# Substitutions in a helical minibinder against a DNA repair methyltransferase

The target was methylated-DNA--[protein]-cysteine S-methyltransferase, a member of a family that repairs alkylated guanine in DNA. Its binding site was a largely helical surface, with aromatic side chains bordered by charged ones.

Target sequence: MSTNPDFFDRVYQVVEAIPHGRVTTYGHIARHLGLASSARTVGWALGSAGASHLPCHRVVNRFGALTGRMKFRTPFAMEESLRSEGVTFLDDGTVDLSLHLWDPGEPDG

Starting minibinder, 83 residues: SEEIIEIHKKIYQAMVNNLAEARRLYKGPLLKSKELKLAERKTKEAYKYLMAQKNGEITQKILDRFMEAADEMYELLIQAARQ

Folding the sequences together gives this model.
């Protein structure tokens, strides 16, 4: 029978691979997995119970905004986790993607 | 197109499970609101419409209709959980 991971499992594998101190975006995950309209569908996978043990705090939107913050224990937990990892923020509260963006389609750096 | 169907089926299942669990664990009035009940119906109707399409006839508009309804439901669930 098929042993291939389903869509949710494939999202989880990418998120597990995000390096400490780096972030990626819903869109980068979606493109890596070859999905036509997938930033929303990635968000749904990360909001499910199967993602509870993963570093989901390292996934931000295309502007670096912490749009997933409401899925965490407090509204501040996502930012606190990122800051504890050395992630820096711009004045508008978004992650400085120029310093911290990790693209899952690139070799490990 | 089979993968697209499977993805959206899993999203619908996740939404149904989230609603059922929220209703079991929380008793806030927003969990019984007309707004949430309408969003649940819209999502179910959009899902049924999506699942009724032949694989080659699934358009982005059909997917967006379902995803928009599901997102609205999720937002209402979050509001209800944070009362």
């Amino acid at each position: 029978m098929s042993t291939n991971p389903d869509f949710f499992d494939r999202v989880y594998q990418v998120v597990e691979a995000i390096p400490h101190g780096r972030v990626t975006t819903y869109g980068h995950i979606a493109r890596h997995l070859g999905l036509a309209s997938s930033a929303r569908t990635v968000g749904w996978a990360l909001g499910s119970a199967g993602a509870s043990h993963l570093p989901c705090h390292r996934v931000v939107n295309r502007f670096g905004a912490l749009t997933g913050r409401m899925k965490f224990r407090t509204p501040f937990a996502m930012e606190e986790s990122l800051r504890s990892e050395g992630v820096t923020f711009l004045d508008d509260g978004t992650v400085d993607l120029s310093l911290h963006l990790w693209d899952p389609g690139e070799p490990d750096g | 197109s089979e993968e697209i169907i499977e993805i959206h089926k899993k999203i619908y299942q996740a939404m149904v499970n989230n609603l059922a669990e929220a209703r079991r664990l929380y008793k806030g009035p927003l969990l019984k609101s007309k707004e949430l009940k309408l969003a649940e119906r819209k999502t179910k109707e959009a899902y049924k419409y999506l699942m009724a399409q032949k694989n080659g006839e699934i358009t982005q508009k059909i997917l967006d209709r379902f995803m928009e309804a599901a997102d609205e439901m999720y937002e209402l669930l979050i509001q209800a959980a944070r009362q």

All structures and outcomes here were predicted by computer, and none was checked by experiment.

The starting binder met the target with helices 1 and 3. From helix 1, Ile7, Ile11 and Met15 covered a patch formed by target Phe7, Phe8, Leu35, Thr41 and Trp44, while Glu3 and Lys10 paired with target Arg10 and Asp6. Helix 3 lay against target Arg40 and Trp44 and reached as far as target Met70. Each mutant was made from the running best, initially this design, and compared with it.

## Lys10→Met

Lys10→Met was evaluated for its effect on binding, and the prediction was neutral. Binder Lys10 had formed a salt bridge with target Asp6 and rested against Phe8. Methionine touched both without the charge pair. Elsewhere, helix 1 gained contacts with target Ala36 and Ser37, and binder Tyr74 lost touch with target Lys71. Gains and losses may have cancelled, and lysine was retained.

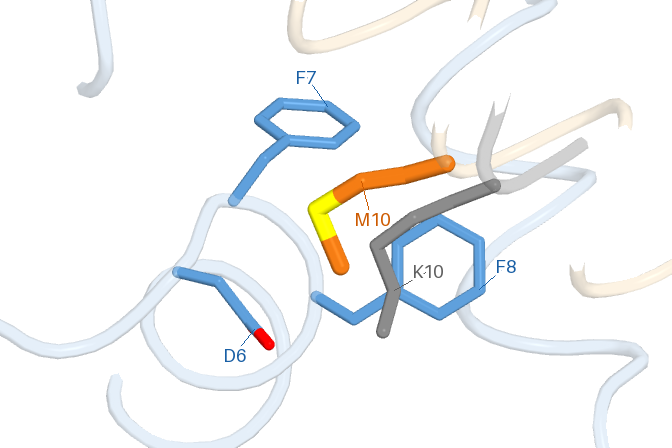
Binder Lys10→Met is shown with the old side chain in gray, the new one in orange, and target Asp6, Phe7 and Phe8 in blue. The close-ups each come from a single predicted structure, whose polar contacts are dashed; a bond that most other predictions lack is treated as absent in the text.

## Arg82→Tyr

Under Arg82→Tyr, predicted affinity held steady. At the end of helix 3, the arginine had lain against target Met70 and hydrogen-bonded to its backbone, whereas tyrosine only grazed target Met70 and Phe72. This edge of the interface seemed to contribute little, and the running best was unchanged.

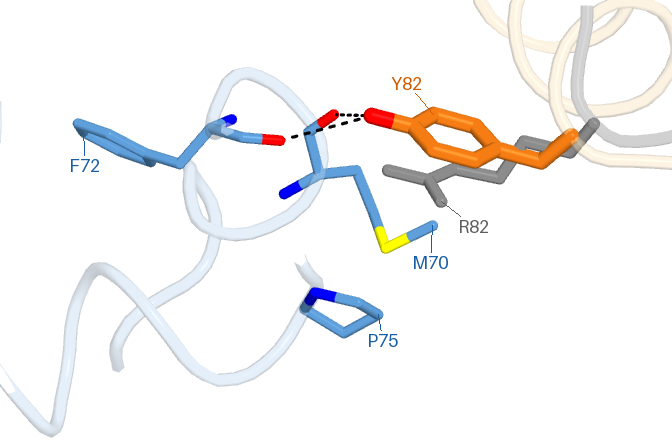
Binder Arg82→Tyr is shown with target Met70, Phe72 and Pro75.

## Ile7→Phe

Ile7→Phe was predicted to be a large setback. The isoleucine, in helix 1, had fitted against target Phe7, Leu35 and Thr41. The mutant could not be placed reliably on the target, so its contacts were unknown, but a rigid ring was plausibly too large for a space that suited a compact, branched side chain. Isoleucine stayed.

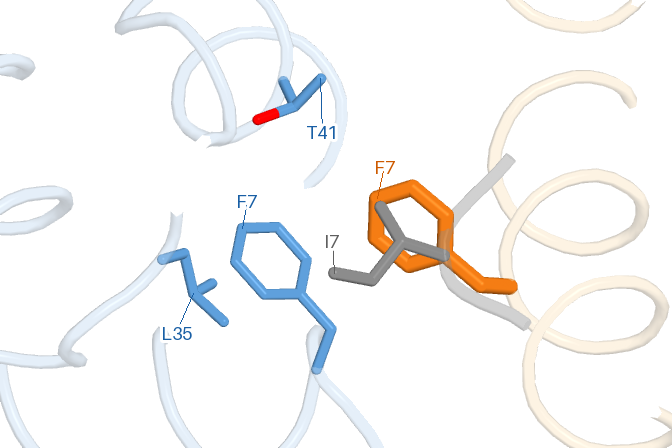
Binder Ile7→Phe is shown with target Phe7, Leu35 and Thr41.

## Glu3→Trp + Gln60→Ser

Where Glu3→Trp + Gln60→Ser was made, predicted affinity fell. Binder Glu3 had formed a salt bridge with target Arg10, while Gln60, in helix 3, had no lasting target contact. The mutant had no dependable bound arrangement and was set aside. Losing the charge pair was a reasonable explanation, although neither substitution was tested alone.

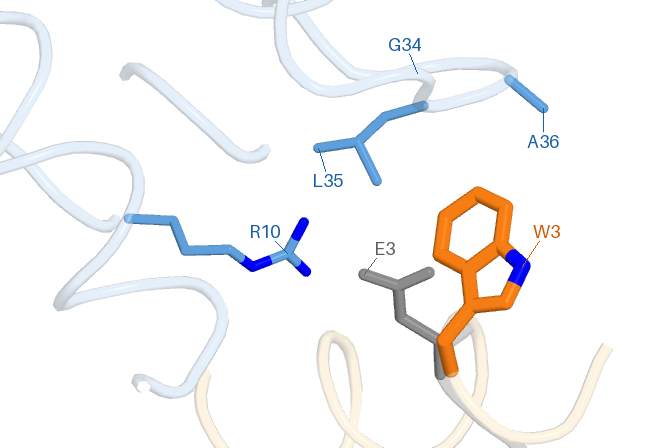
Binder Glu3→Trp is shown with target Arg10, Gly34, Leu35 and Ala36, with the mutant laid onto the earlier design's pose.

## Asp71→Ser

Asp71→Ser was assessed for binding, and the computed verdict was strongly unfavorable. From helix 3, the aspartate had made both a salt bridge to target Arg40 and a hydrogen bond to target Trp44. With serine, the binder's position became uncertain. A shorter, uncharged side chain probably could not serve both partners, and aspartate was kept.

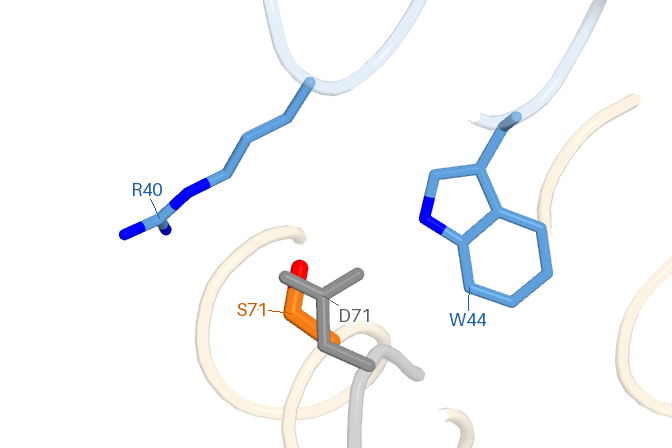
Binder Asp71→Ser is shown with target Arg40 and Trp44.

## Met15→Ile

Under Met15→Ile, modelled affinity stayed about level. Both side chains reached from helix 1 to target Trp44, suggesting that this contact did not depend on methionine's length or flexibility. The substitution was not carried forward.

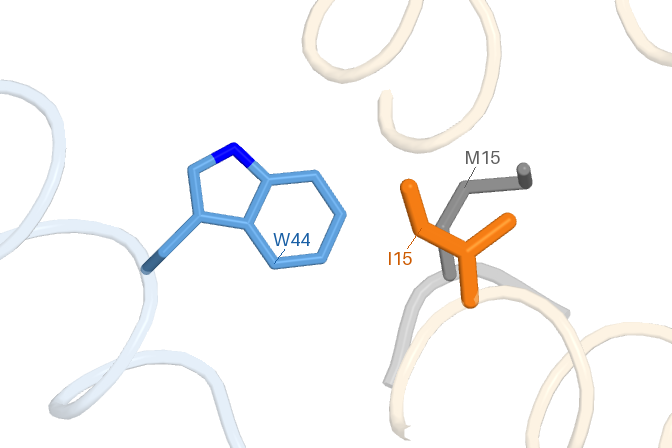
Binder Met15→Ile is shown with target Trp44.

## Asn18→Trp

Asn18→Trp was likely a wash, by prediction. The asparagine, farther along helix 1, had only brushed target Trp44, and tryptophan made similarly faint contact with target Trp44 and Gly47. A large hydrophobic group generally helps when it becomes buried, and this position appeared too peripheral. The running best stood.

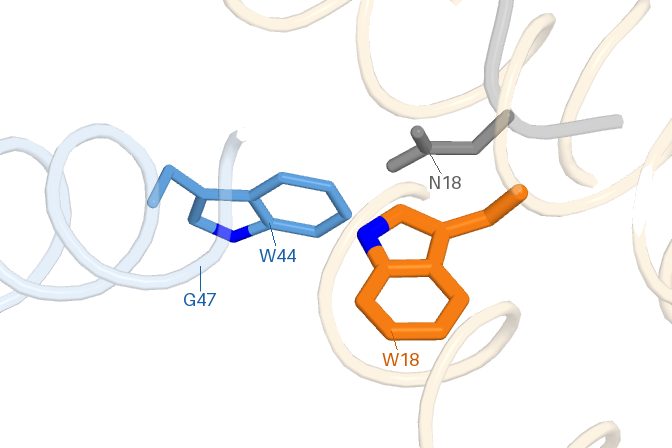
Binder Asn18→Trp is shown with target Trp44 and Gly47.

## Glu35→Ala + Ala39→Leu

Where Glu35→Ala + Ala39→Leu was made, expected affinity was preserved. Both positions lay in binder helix 2 and had no consistent contact with the target before or after. Binder Ala14 came to rest against target Trp44 without evident benefit, and neither substitution was kept.

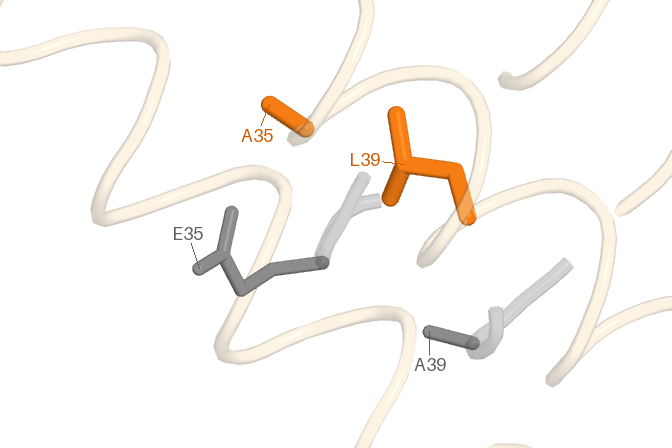
Binder Glu35→Ala + Ala39→Leu is shown with the old binder laid onto the new pose and no target residue near enough to draw.

## Ile11→Met

Ile11→Met was evaluated for binding, and the prediction was unfavorable. Binder Ile11 had sat among target Phe8, Thr41 and Trp44, in the middle of the hydrophobic patch. No trustworthy complex emerged for the mutant. Because methionine is also hydrophobic and similar in size, the loss suggested a need for isoleucine's stiffer, branched shape. Isoleucine remained.

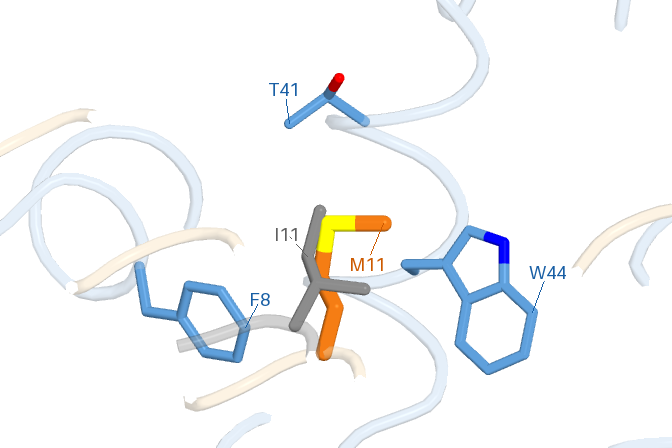
Binder Ile11→Met is shown with target Phe8, Thr41 and Trp44.

## Met15→Phe

Under Met15→Phe, computed affinity was essentially unchanged. Phenylalanine leaned on target Trp44 as methionine had. Binder Ala14 also gained contact with that tryptophan, and binder Ile78 with target Met70, so additional contacts did not necessarily make a better design. The mutant was not adopted.

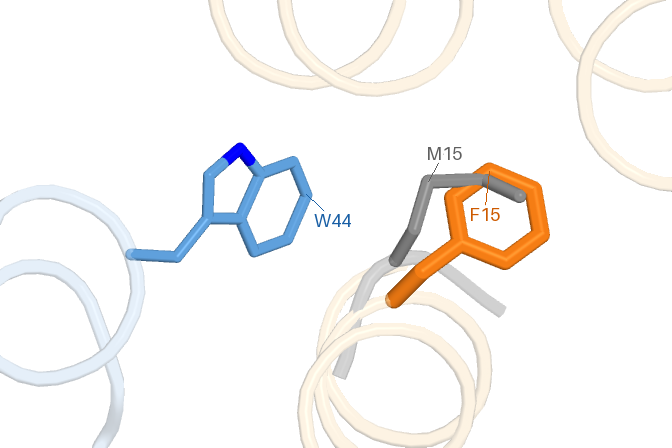
Binder Met15→Phe is shown with target Trp44.

## Ala14→Met

Ala14→Met was predicted to be a large improvement. In the running best, this helix 1 alanine had made no persistent contact, whereas methionine reached target Phe8, Trp44 and Ser48. Its long, flexible side chain probably filled vacant space beside the aromatic rings, against which sulfur and methylene groups pack well. This mutant became the running best.

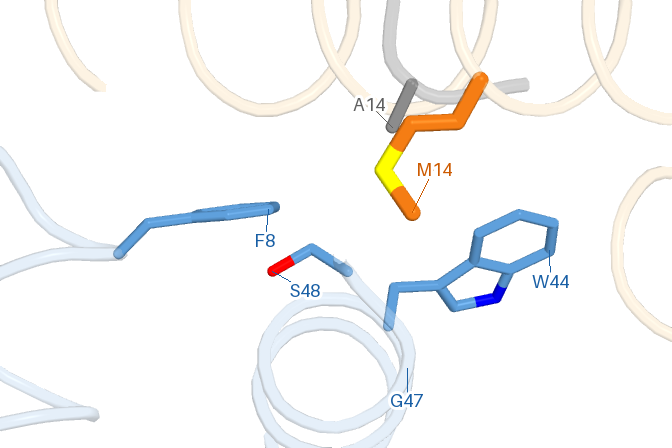
Binder Ala14→Met is shown with target Phe8, Trp44, Gly47 and Ser48.

## Glu68→Asp + Tyr74→Lys

Where Glu68→Asp + Tyr74→Lys was made, predicted affinity climbed. In helix 3, Glu68 had scarcely reached target Arg40, but the shorter aspartate formed a salt bridge with it. That arginine also gained a salt bridge from binder Asp64 and a hydrogen bond from the backbone of binder Met67. Meanwhile, binder Gln60 lost a hydrogen bond to target Ser37 that had been present in the running best.

Binder Tyr74 had lain against target Trp44 and Lys71. Lysine kept the tryptophan contact but put a positive charge near that of target Lys71. Better pairing around the arginine may have outweighed this repulsion, though the effects of the substitutions were not separated. Both were carried forward.

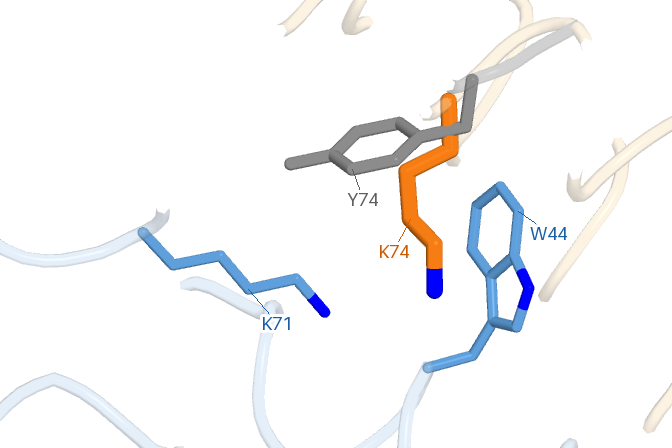
Binder Tyr74→Lys is shown with target Trp44 and Lys71.

## Ile4→Leu + Lys10→Leu

Ile4→Leu + Lys10→Leu was assessed for binding, and the predicted effect was unfavorable. Position 4 of helix 1 merely exchanged a glancing contact with target Ala36 for others with Leu35 and Ser38. Binder Leu10 touched target Asp6 and Phe8 but lacked lysine's salt bridge. Methionine had lost the same bridge harmlessly in an earlier background, so the contacts did not fully explain the decline. The pair was dropped.

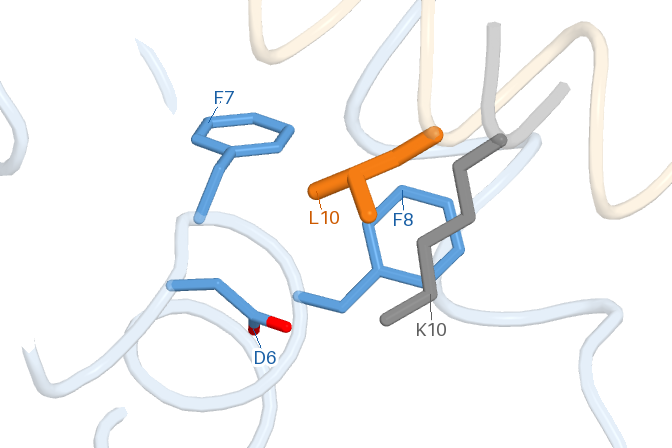
Binder Lys10→Leu is shown with target Asp6, Phe7 and Phe8.

## Met15→Ala

Under Met15→Ala, predicted affinity went up. Alanine touched target Trp44 just as methionine had, so the contacts offered no clear reason. Isoleucine and phenylalanine had been neutral while binder position 14 was small. With Met14 now alongside, a small, helix-favoring residue may have eased crowding. The substitution joined the running best.

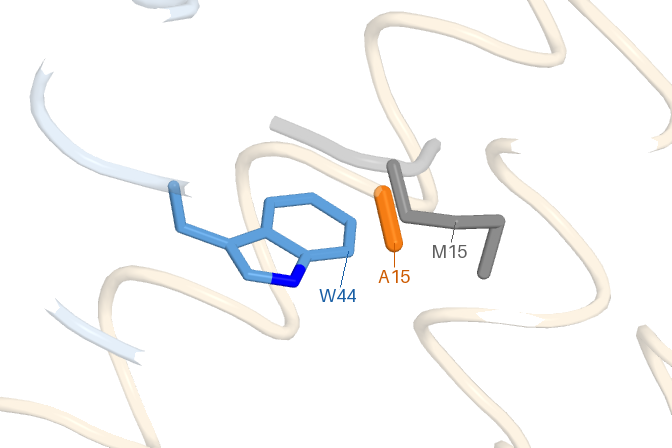
Binder Met15→Ala is shown with target Trp44.

## Lys10→Ala + Ala15→Gly

Lys10→Ala + Ala15→Gly was computed to be a severe setback. Binder Lys10 had engaged target Asp6 and Phe8, and binder Ala15 had touched target Trp44. The mutant found no convincing position on the target and was discarded. Trimming both side chains probably removed useful contact, and glycine may also have loosened helix 1, but neither substitution could be singled out.

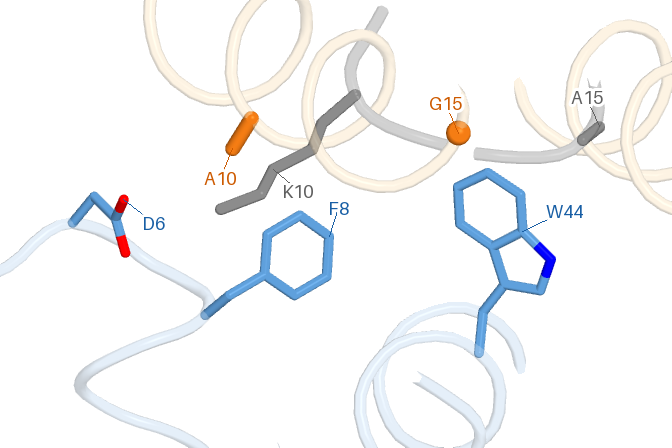
Binder Lys10→Ala + Ala15→Gly is shown with target Asp6, Phe8 and Trp44.

## Arg82→Leu

Where Arg82→Leu was made, modelled affinity was maintained. In the running best, the arginine had rested on target Met70 and hydrogen-bonded to the backbone of target Met70 and Phe72. Leucine kept only the packing. As with tyrosine, the lost hydrogen bonds seemed dispensable, perhaps because water could replace them. Arginine was left in place.

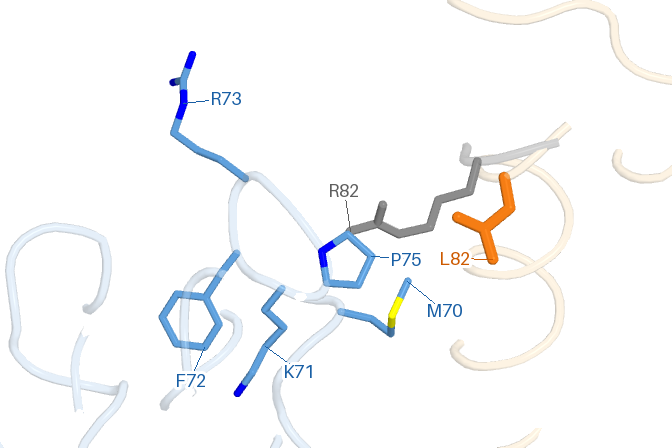
Binder Arg82→Leu is shown with target Met70, Lys71, Phe72, Arg73 and Pro75.

## Ala14→Met + Met15→Ala + Glu68→Asp + Tyr74→Lys

The best design overall carried these four substitutions. It ranked far above the starting design, and its interface was predicted with confidence.

Final sequence: SEEIIEIHKKIYQMAVNNLAEARRLYKGPLLKSKELKLAERKTKEAYKYLMAQKNGEITQKILDRFMDAADEMKELLIQAARQ

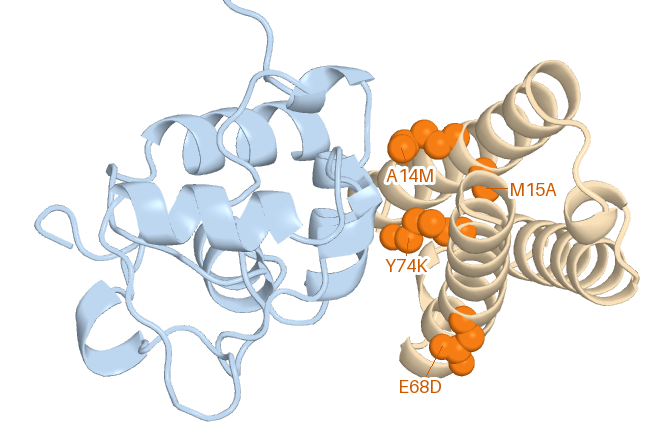
The whole final complex is shown with the target in pale blue, the binder in pale orange, and side chains that differ from the start as orange spheres.

## What this target wants from a binder

The predictions favored closely fitted hydrophobic side chains over target Phe7, Phe8, Thr41 and Trp44. On binder helix 1, this meant branched isoleucines at positions 7 and 11, a long methionine at 14, and a small alanine beside it at 15. On helix 3, Met67 lay against target Arg40 and Thr41, while binder Ala70 and Lys74 further enclosed the tryptophan.

Around this core, the predictions favored acidic groups facing target Arg40. The clearest case was binder Asp71, which also hydrogen-bonded to target Trp44 and was accompanied by binder Asp64 and Asp68. Binder Glu3 and Lys10 complemented target Arg10 and Asp6, although neither pairing was shown to be essential by itself.

The predictions argued against phenylalanine at binder position 7, methionine at 11 and serine at 71. They also disfavored Glu3→Trp + Gln60→Ser, Ile4→Leu + Lys10→Leu and especially Lys10→Ala + Ala15→Gly, each judged only as a pair. The substitutions tried at binder positions 18 and 82 and in helix 2 made little predicted difference.